Biochemist: How does a binder grip a helical surface where greasy methionines and a tryptophan lie among amides, hydroxyls and charges? This site on a DUF2383 domain-containing protein poses that problem.

The target sequence is MDNSTKKLLEECSVGCKMGIESMEQVQHHVTDTKIAATIEKSCSKHKELEEEISKILLRAGQPEKEPGVMVSTFSWMTTGVKMMTGEDENKQAVKIIMNGCNMGTQSITEAMHQCKDASSESISIAKKLIGMEENLRDDMQKYL

The starting minibinder is NPFLKYFRIRATNPAFSPPERSAGRDAYEEVERAIEDGLSDEEVAEVAHDAQEVVLKVILETN

Structural biologist: Every structure and binding outcome here is computed, not measured. The binder uses helix 1, the following loop and helix 3. I'll flag target residues as such; the rest are the binder's.

Biochemist: What does E53I/I59V do in helix 3?

Structural biologist: It is predicted to weaken binding greatly. Glu53 originally touches target Thr79, and Ile59 target Asn99. The mutant has no reliable placement, so contacts cannot explain the loss.

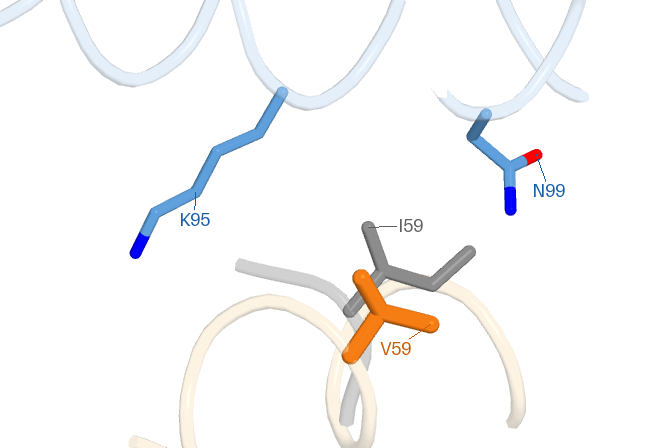
I59V overlaid on the earlier pose near target Lys95 and Asn99, with the old side chain gray, the new orange and target residues blue. These views use one predicted model apiece and draw its polar contacts as dashes; only those that persist from model to model count as bonds in the text.

Biochemist: And I9P/L56F?

Structural biologist: Predicted affinity is far lower, with no convincing complex. Ile9 normally lies against target Met103, Gln106 and Ser107, and Leu56 against target Thr79, Gly80 and Met83. Proline may disrupt helix 1, or phenylalanine may crowd the interface.

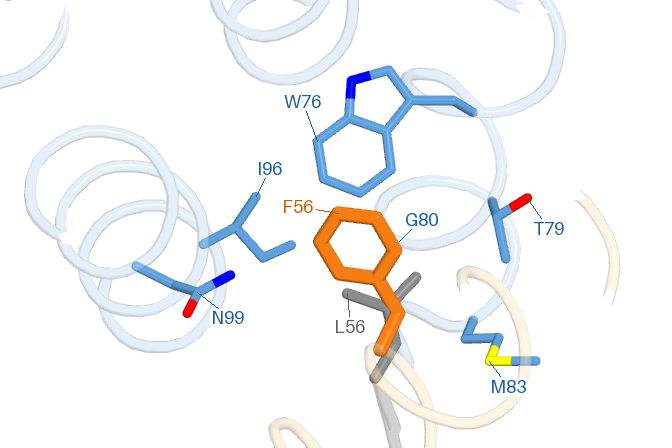
L56F near target Thr79, Gly80 and Met83.

Biochemist: What about I9G/R10Y?

Structural biologist: This mutant is predicted to bind much more weakly, and its placement is uncertain. Glycine removes Ile9's packing surface, while tyrosine may sacrifice Arg10's hydrogen bond to target Asn99.

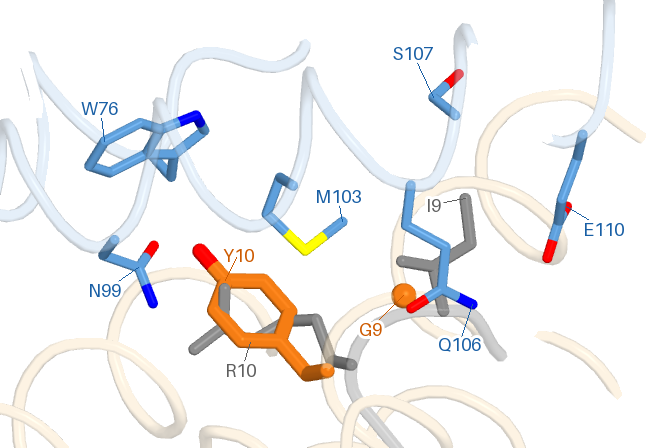
I9G/R10Y overlaid on the earlier pose near target Asn99, Met103 and Gln106.

Biochemist: How does R10Q/H49D fare?

Structural biologist: It is predicted to strengthen binding and becomes the working design. Gln10 keeps arginine's hydrogen bond to target Asn99 and contact with target Met103, suggesting a neutral amide suffices. Asp49 loses histidine's bond to target Thr79 and only grazes target Thr73 and Ser75. Neither mutation can be credited alone.

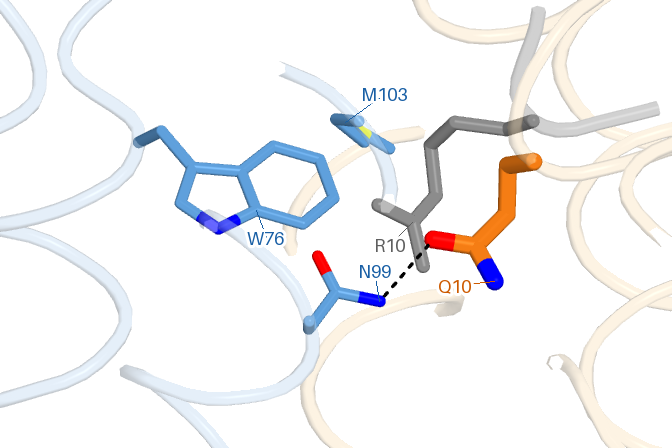
R10Q beside target Trp76, Asn99 and Met103.

Biochemist: What if P2I/E53I is added?

Structural biologist: Predicted affinity is higher, so both carry forward. Position 2 shifts from target Met70 to Thr73. Ile53 meets target Thr79 without glutamate's charge, perhaps suiting threonine's methyl group, and Phe3 and Tyr6 gain contact with target Trp76. Evidently E53I is acceptable in this combination.

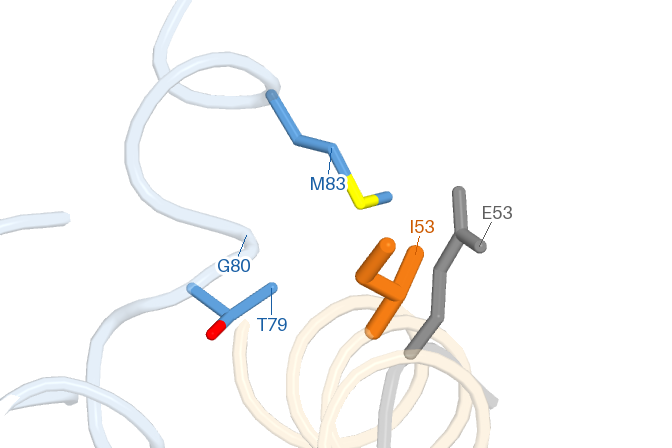
E53I beside target Thr79, Gly80 and Met83.

Biochemist: And F3L/I59H?

Structural biologist: That is predicted to be very damaging. Leu3 retains target Trp76 but loses target Thr73, and Tyr6 lets go of target Ser107. His59 adds a hydrogen bond to the backbone of target Lys95, apparently too little compensation.

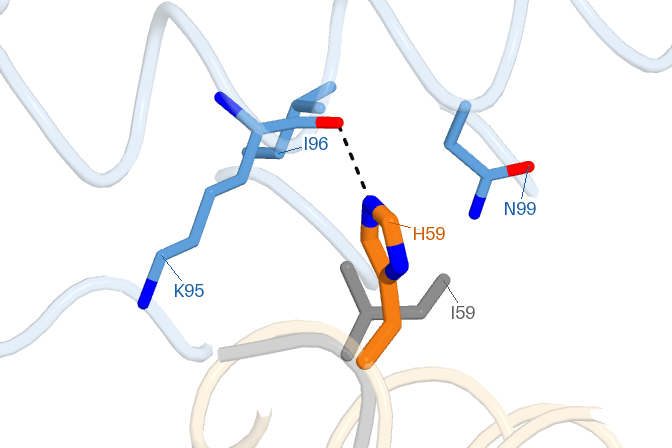
I59H near target Lys95, Ile96 and Asn99.

Biochemist: What comes of R25Q/L56M?

Structural biologist: It is predicted to bind more tightly, making it the working design. Position 25, in helix 2, has no persistent target contact either way. Leu56 touches target Thr78 and Gly80, whereas Met56 reaches target Gly80 and Met83. Flexible methionine may fit the space over glycine, though its effect isn't isolated. Asp49 also gains hydrogen bonds to the target's Ser75 and Trp76 backbone.

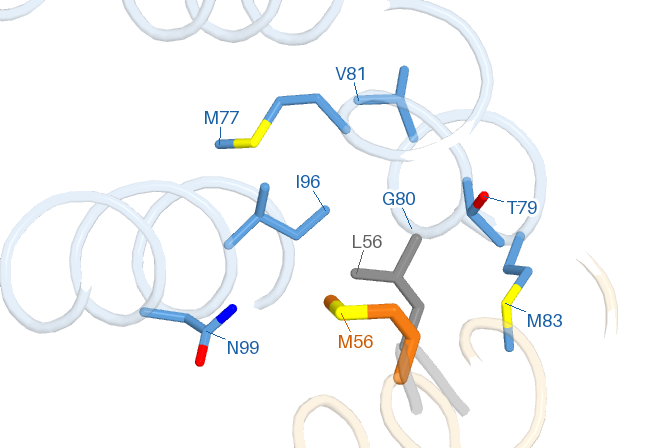
L56M near target Gly80 and Met83.

Biochemist: How about F16Y/I59V?

Structural biologist: It is predicted to be tolerated, with affinity about unchanged, and isn't kept. In the loop, Tyr16 trades packing against target Met103 for hydrogen bonds to the target backbone at Asn99 and Met103. The shorter Val59 loses target Lys95 but keeps Asn99. These effects may cancel.

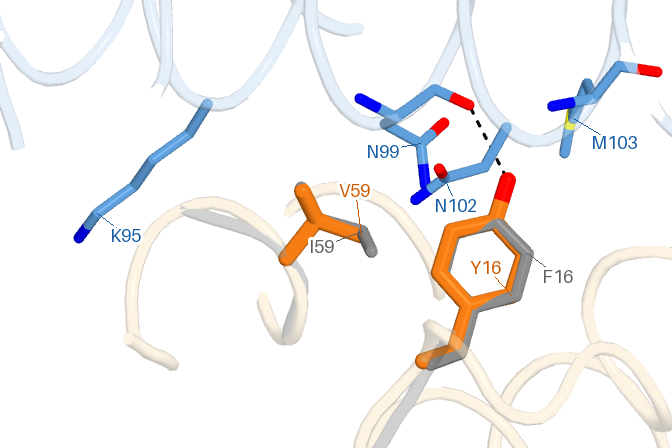
F16Y/I59V near target Lys95, Asn99, Asn102 and Met103.

Biochemist: And K5N/Q52I?

Structural biologist: Predicted affinity is much lower. Asn5 loses lysine's salt bridge to target Glu11 and hydrogen bond to target Ser107. Ile52 keeps glutamine's contacts with target Trp76 and Thr79, so the lost charge pair is a plausible, unproven cause.

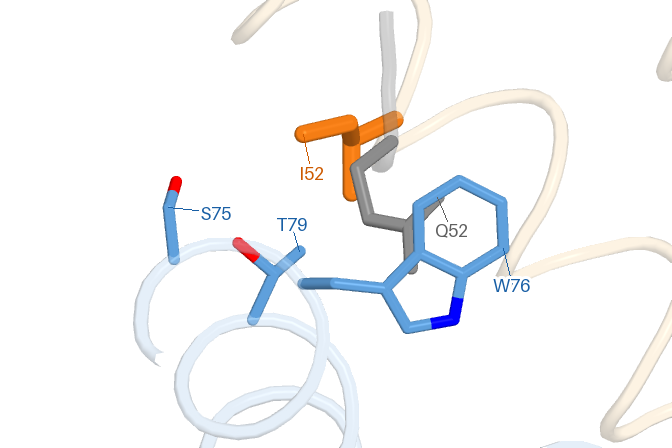
Q52I beside target Ser75, Trp76 and Thr79.

Biochemist: What does F7Q/N13F do?

Structural biologist: It is predicted to weaken binding sharply, leaving no dependable arrangement. It removes Phe7's ring from target Trp76, along with the Asn13 amide that bonds to the target's Gln106 and Asn102 backbone. Either loss could matter.

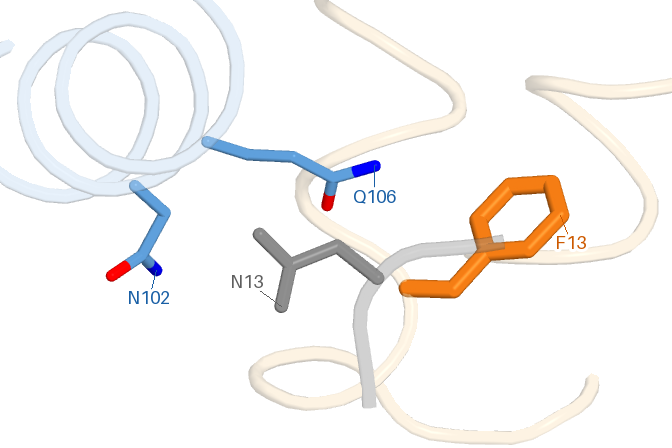
N13F overlaid on the earlier pose near target Asn102 and Gln106.

Biochemist: And A45S/K57G in helix 3?

Structural biologist: Predicted affinity is essentially unchanged, and the working design stays. Position 45 skims target Ser72 either way. Gly57 gives up most of lysine's contact with target Met83, suggesting that contact contributes little.

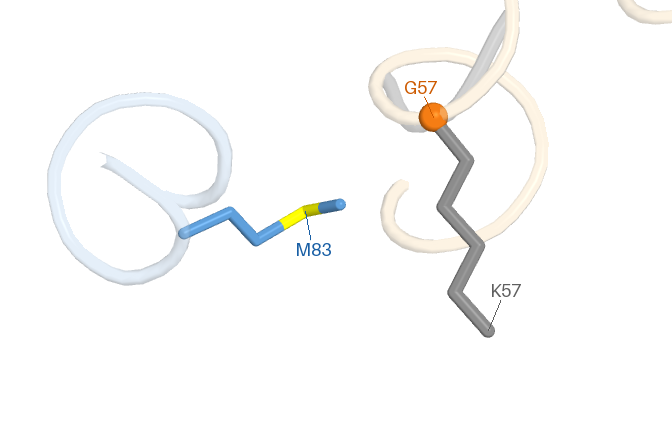
K57G beside target Met83.

Biochemist: What happens with K5D/I9L?

Structural biologist: The mutant is predicted to bind far more weakly. Leu9 retains isoleucine's partners, but Asp5 loses the links to target Glu11 and Ser107 and may repel the glutamate. That again implicates Lys5, without clearing leucine.

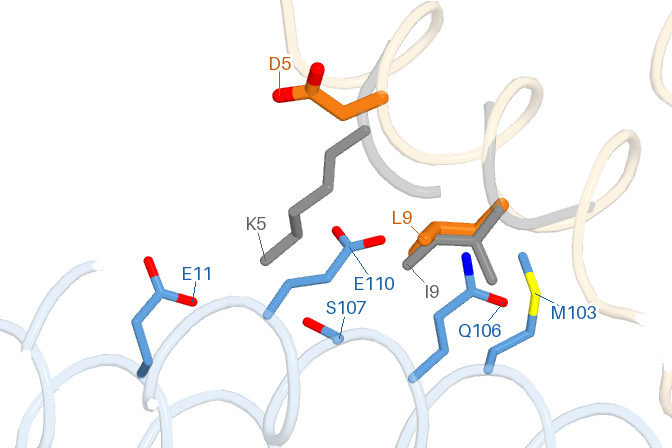
K5D/I9L near target Glu11, Met103 and Ser107.

Biochemist: How does T12S/F16W fare?

Structural biologist: It is predicted to be highly damaging. Ser12 loses a marginal contact with target Gln106. Phe16 rests on target Asn99, Asn102 and Met103, but Trp16 merely brushes the asparagines. Its bulk may displace the loop, since Gln10 and Asn13 also lose hydrogen bonds.

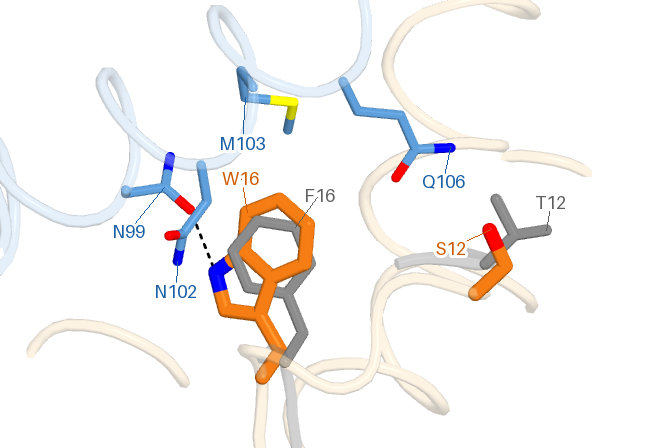
T12S/F16W near target Asn99, Asn102 and Gln106.

Biochemist: And I2T/A45V?

Structural biologist: Predicted affinity is lower. Polar Thr2 gives up isoleucine's light contact with target Val14 and Met18, and Val45 leaves target Ser72. Such faint contacts explain little, although Ile53 also loses target Thr79.

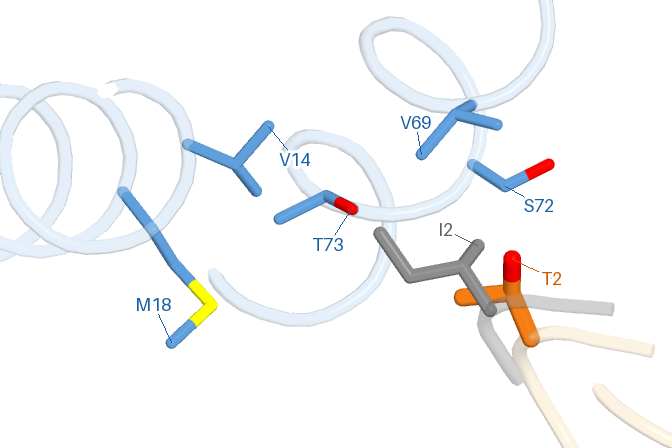
I2T near target Val14, Met18, Ser72 and Thr73.

Biochemist: What about D49W/Q52F?

Structural biologist: It is predicted to weaken binding greatly. Both rings lie against target Trp76 and Thr79, as Gln52 does, but Asp49's hydrogen bonds disappear. Extra nonpolar surface seemingly cannot replace the polar pair.

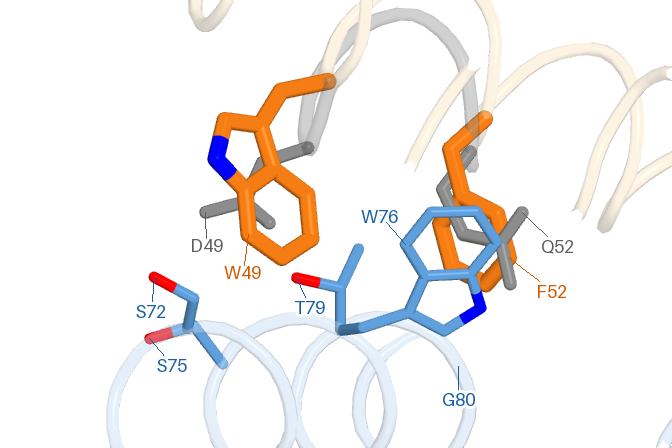
D49W/Q52F beside target Ser75, Trp76 and Thr79.

Biochemist: And Q10M/K57E?

Structural biologist: Predicted affinity is far lower. Met10 touches target Trp76 and Met103 but loses the hydrogen bond to target Asn99, while Glu57 still meets target Met83. Bonds from Asn13 and Asp49 go too. Position 10 probably needs a donor, though the charge reversal could contribute.

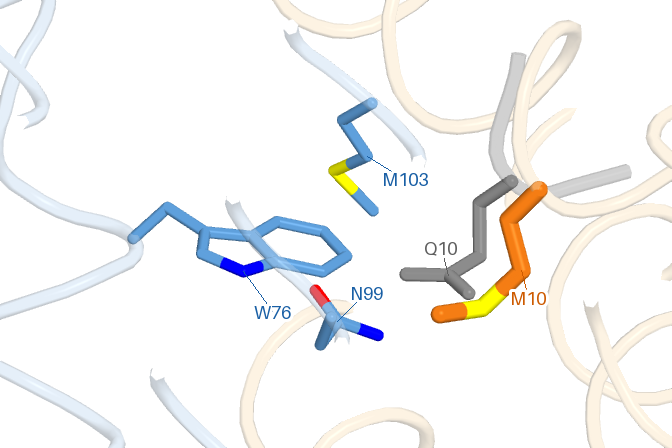
Q10M near target Trp76, Asn99 and Met103.

Biochemist: What does Y6N/M56L do?

Structural biologist: It is predicted to be severely damaging, and the binder sits differently. Tyr6 spans target Met18, Trp76, Met103 and Ser107; Asn6 instead hydrogen-bonds to target Thr105, Gln106 and Arg137. Leu56 moves to target Trp76, Asn99 and Met103. Since leucine supports the original arrangement in earlier designs, losing the ring is the likelier cause.

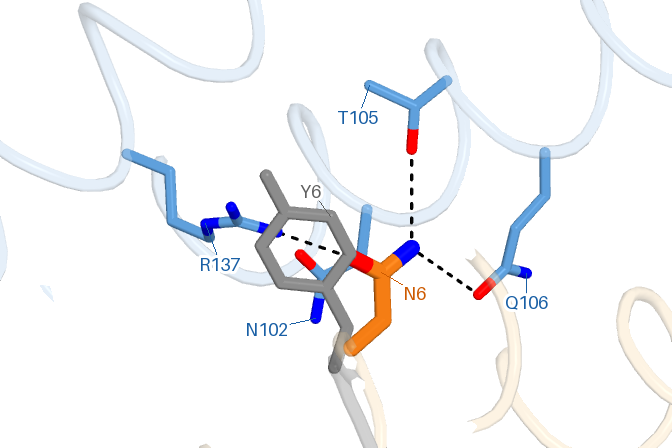
Y6N near target Thr105, Gln106 and Arg137, with the old binder overlaid on the new pose.

Biochemist: And I9R/Q52F?

Structural biologist: It is predicted to bind more weakly. Both positions keep their partners, and Arg9 adds a salt bridge to target Glu110. However, Lys5 loses target Glu11 and Ser107, and Tyr6 loses target Met18, so the new pairing may come at its neighbors' expense.

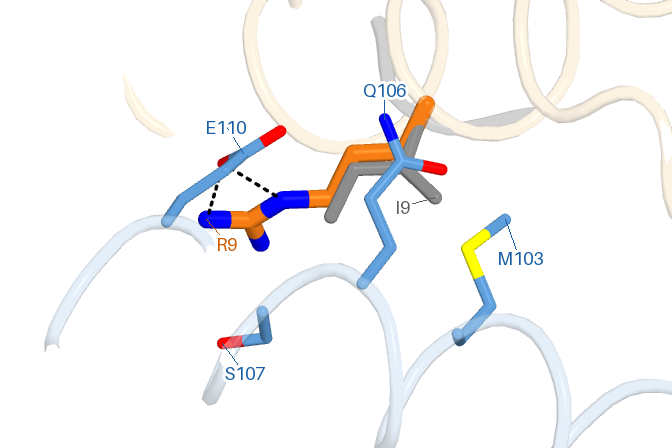
I9R near target Met103, Gln106, Ser107 and Glu110.

Biochemist: Which design comes out best?

Structural biologist: The one carrying P2I/R10Q/R25Q/H49D/E53I/L56M, which is predicted to bind far more tightly than the start, with a confidently modelled interface.

Its sequence is NIFLKYFRIQATNPAFSPPERSAGQDAYEEVERAIEDGLSDEEVAEVADDAQIVVMKVILETN

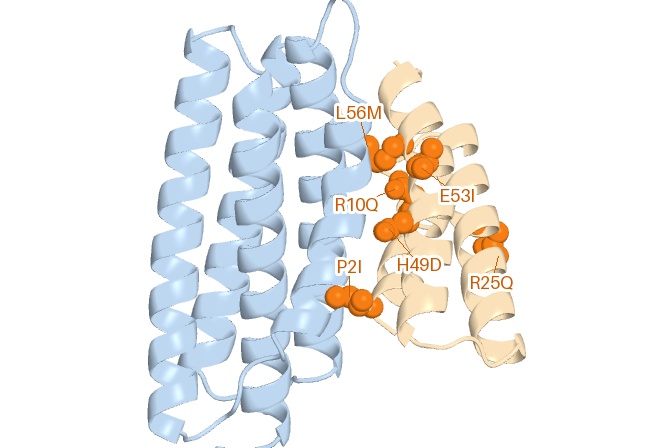
The final complex, with the target pale blue, the binder pale orange and side chains that differ from the start as orange spheres.

Biochemist: So what does this target want?

Structural biologist: Paired mutations make individual roles inferences, but the predictions favor a nonpolar center: aromatic Phe3, Tyr6 and Phe7 around target Trp76, Ile9 and Phe16 on target Met103, and Ile53 and Met56 by target Met83. Ile59 and Leu60 extend the packing near target Lys95.

Around that, they favor matched polar groups: positive Lys5 and Arg8 for target Glu11 and Glu110, amides at 10 and 13 for target Asn99, Asn102 and Gln106, and Asp49 for target Ser75. Positions 45 and 57 allow some small side chains. The predictions disfavor proline or glycine at 9, oversized rings at 13, 16 or 49, and giving up Lys5's charge or Tyr6's ring.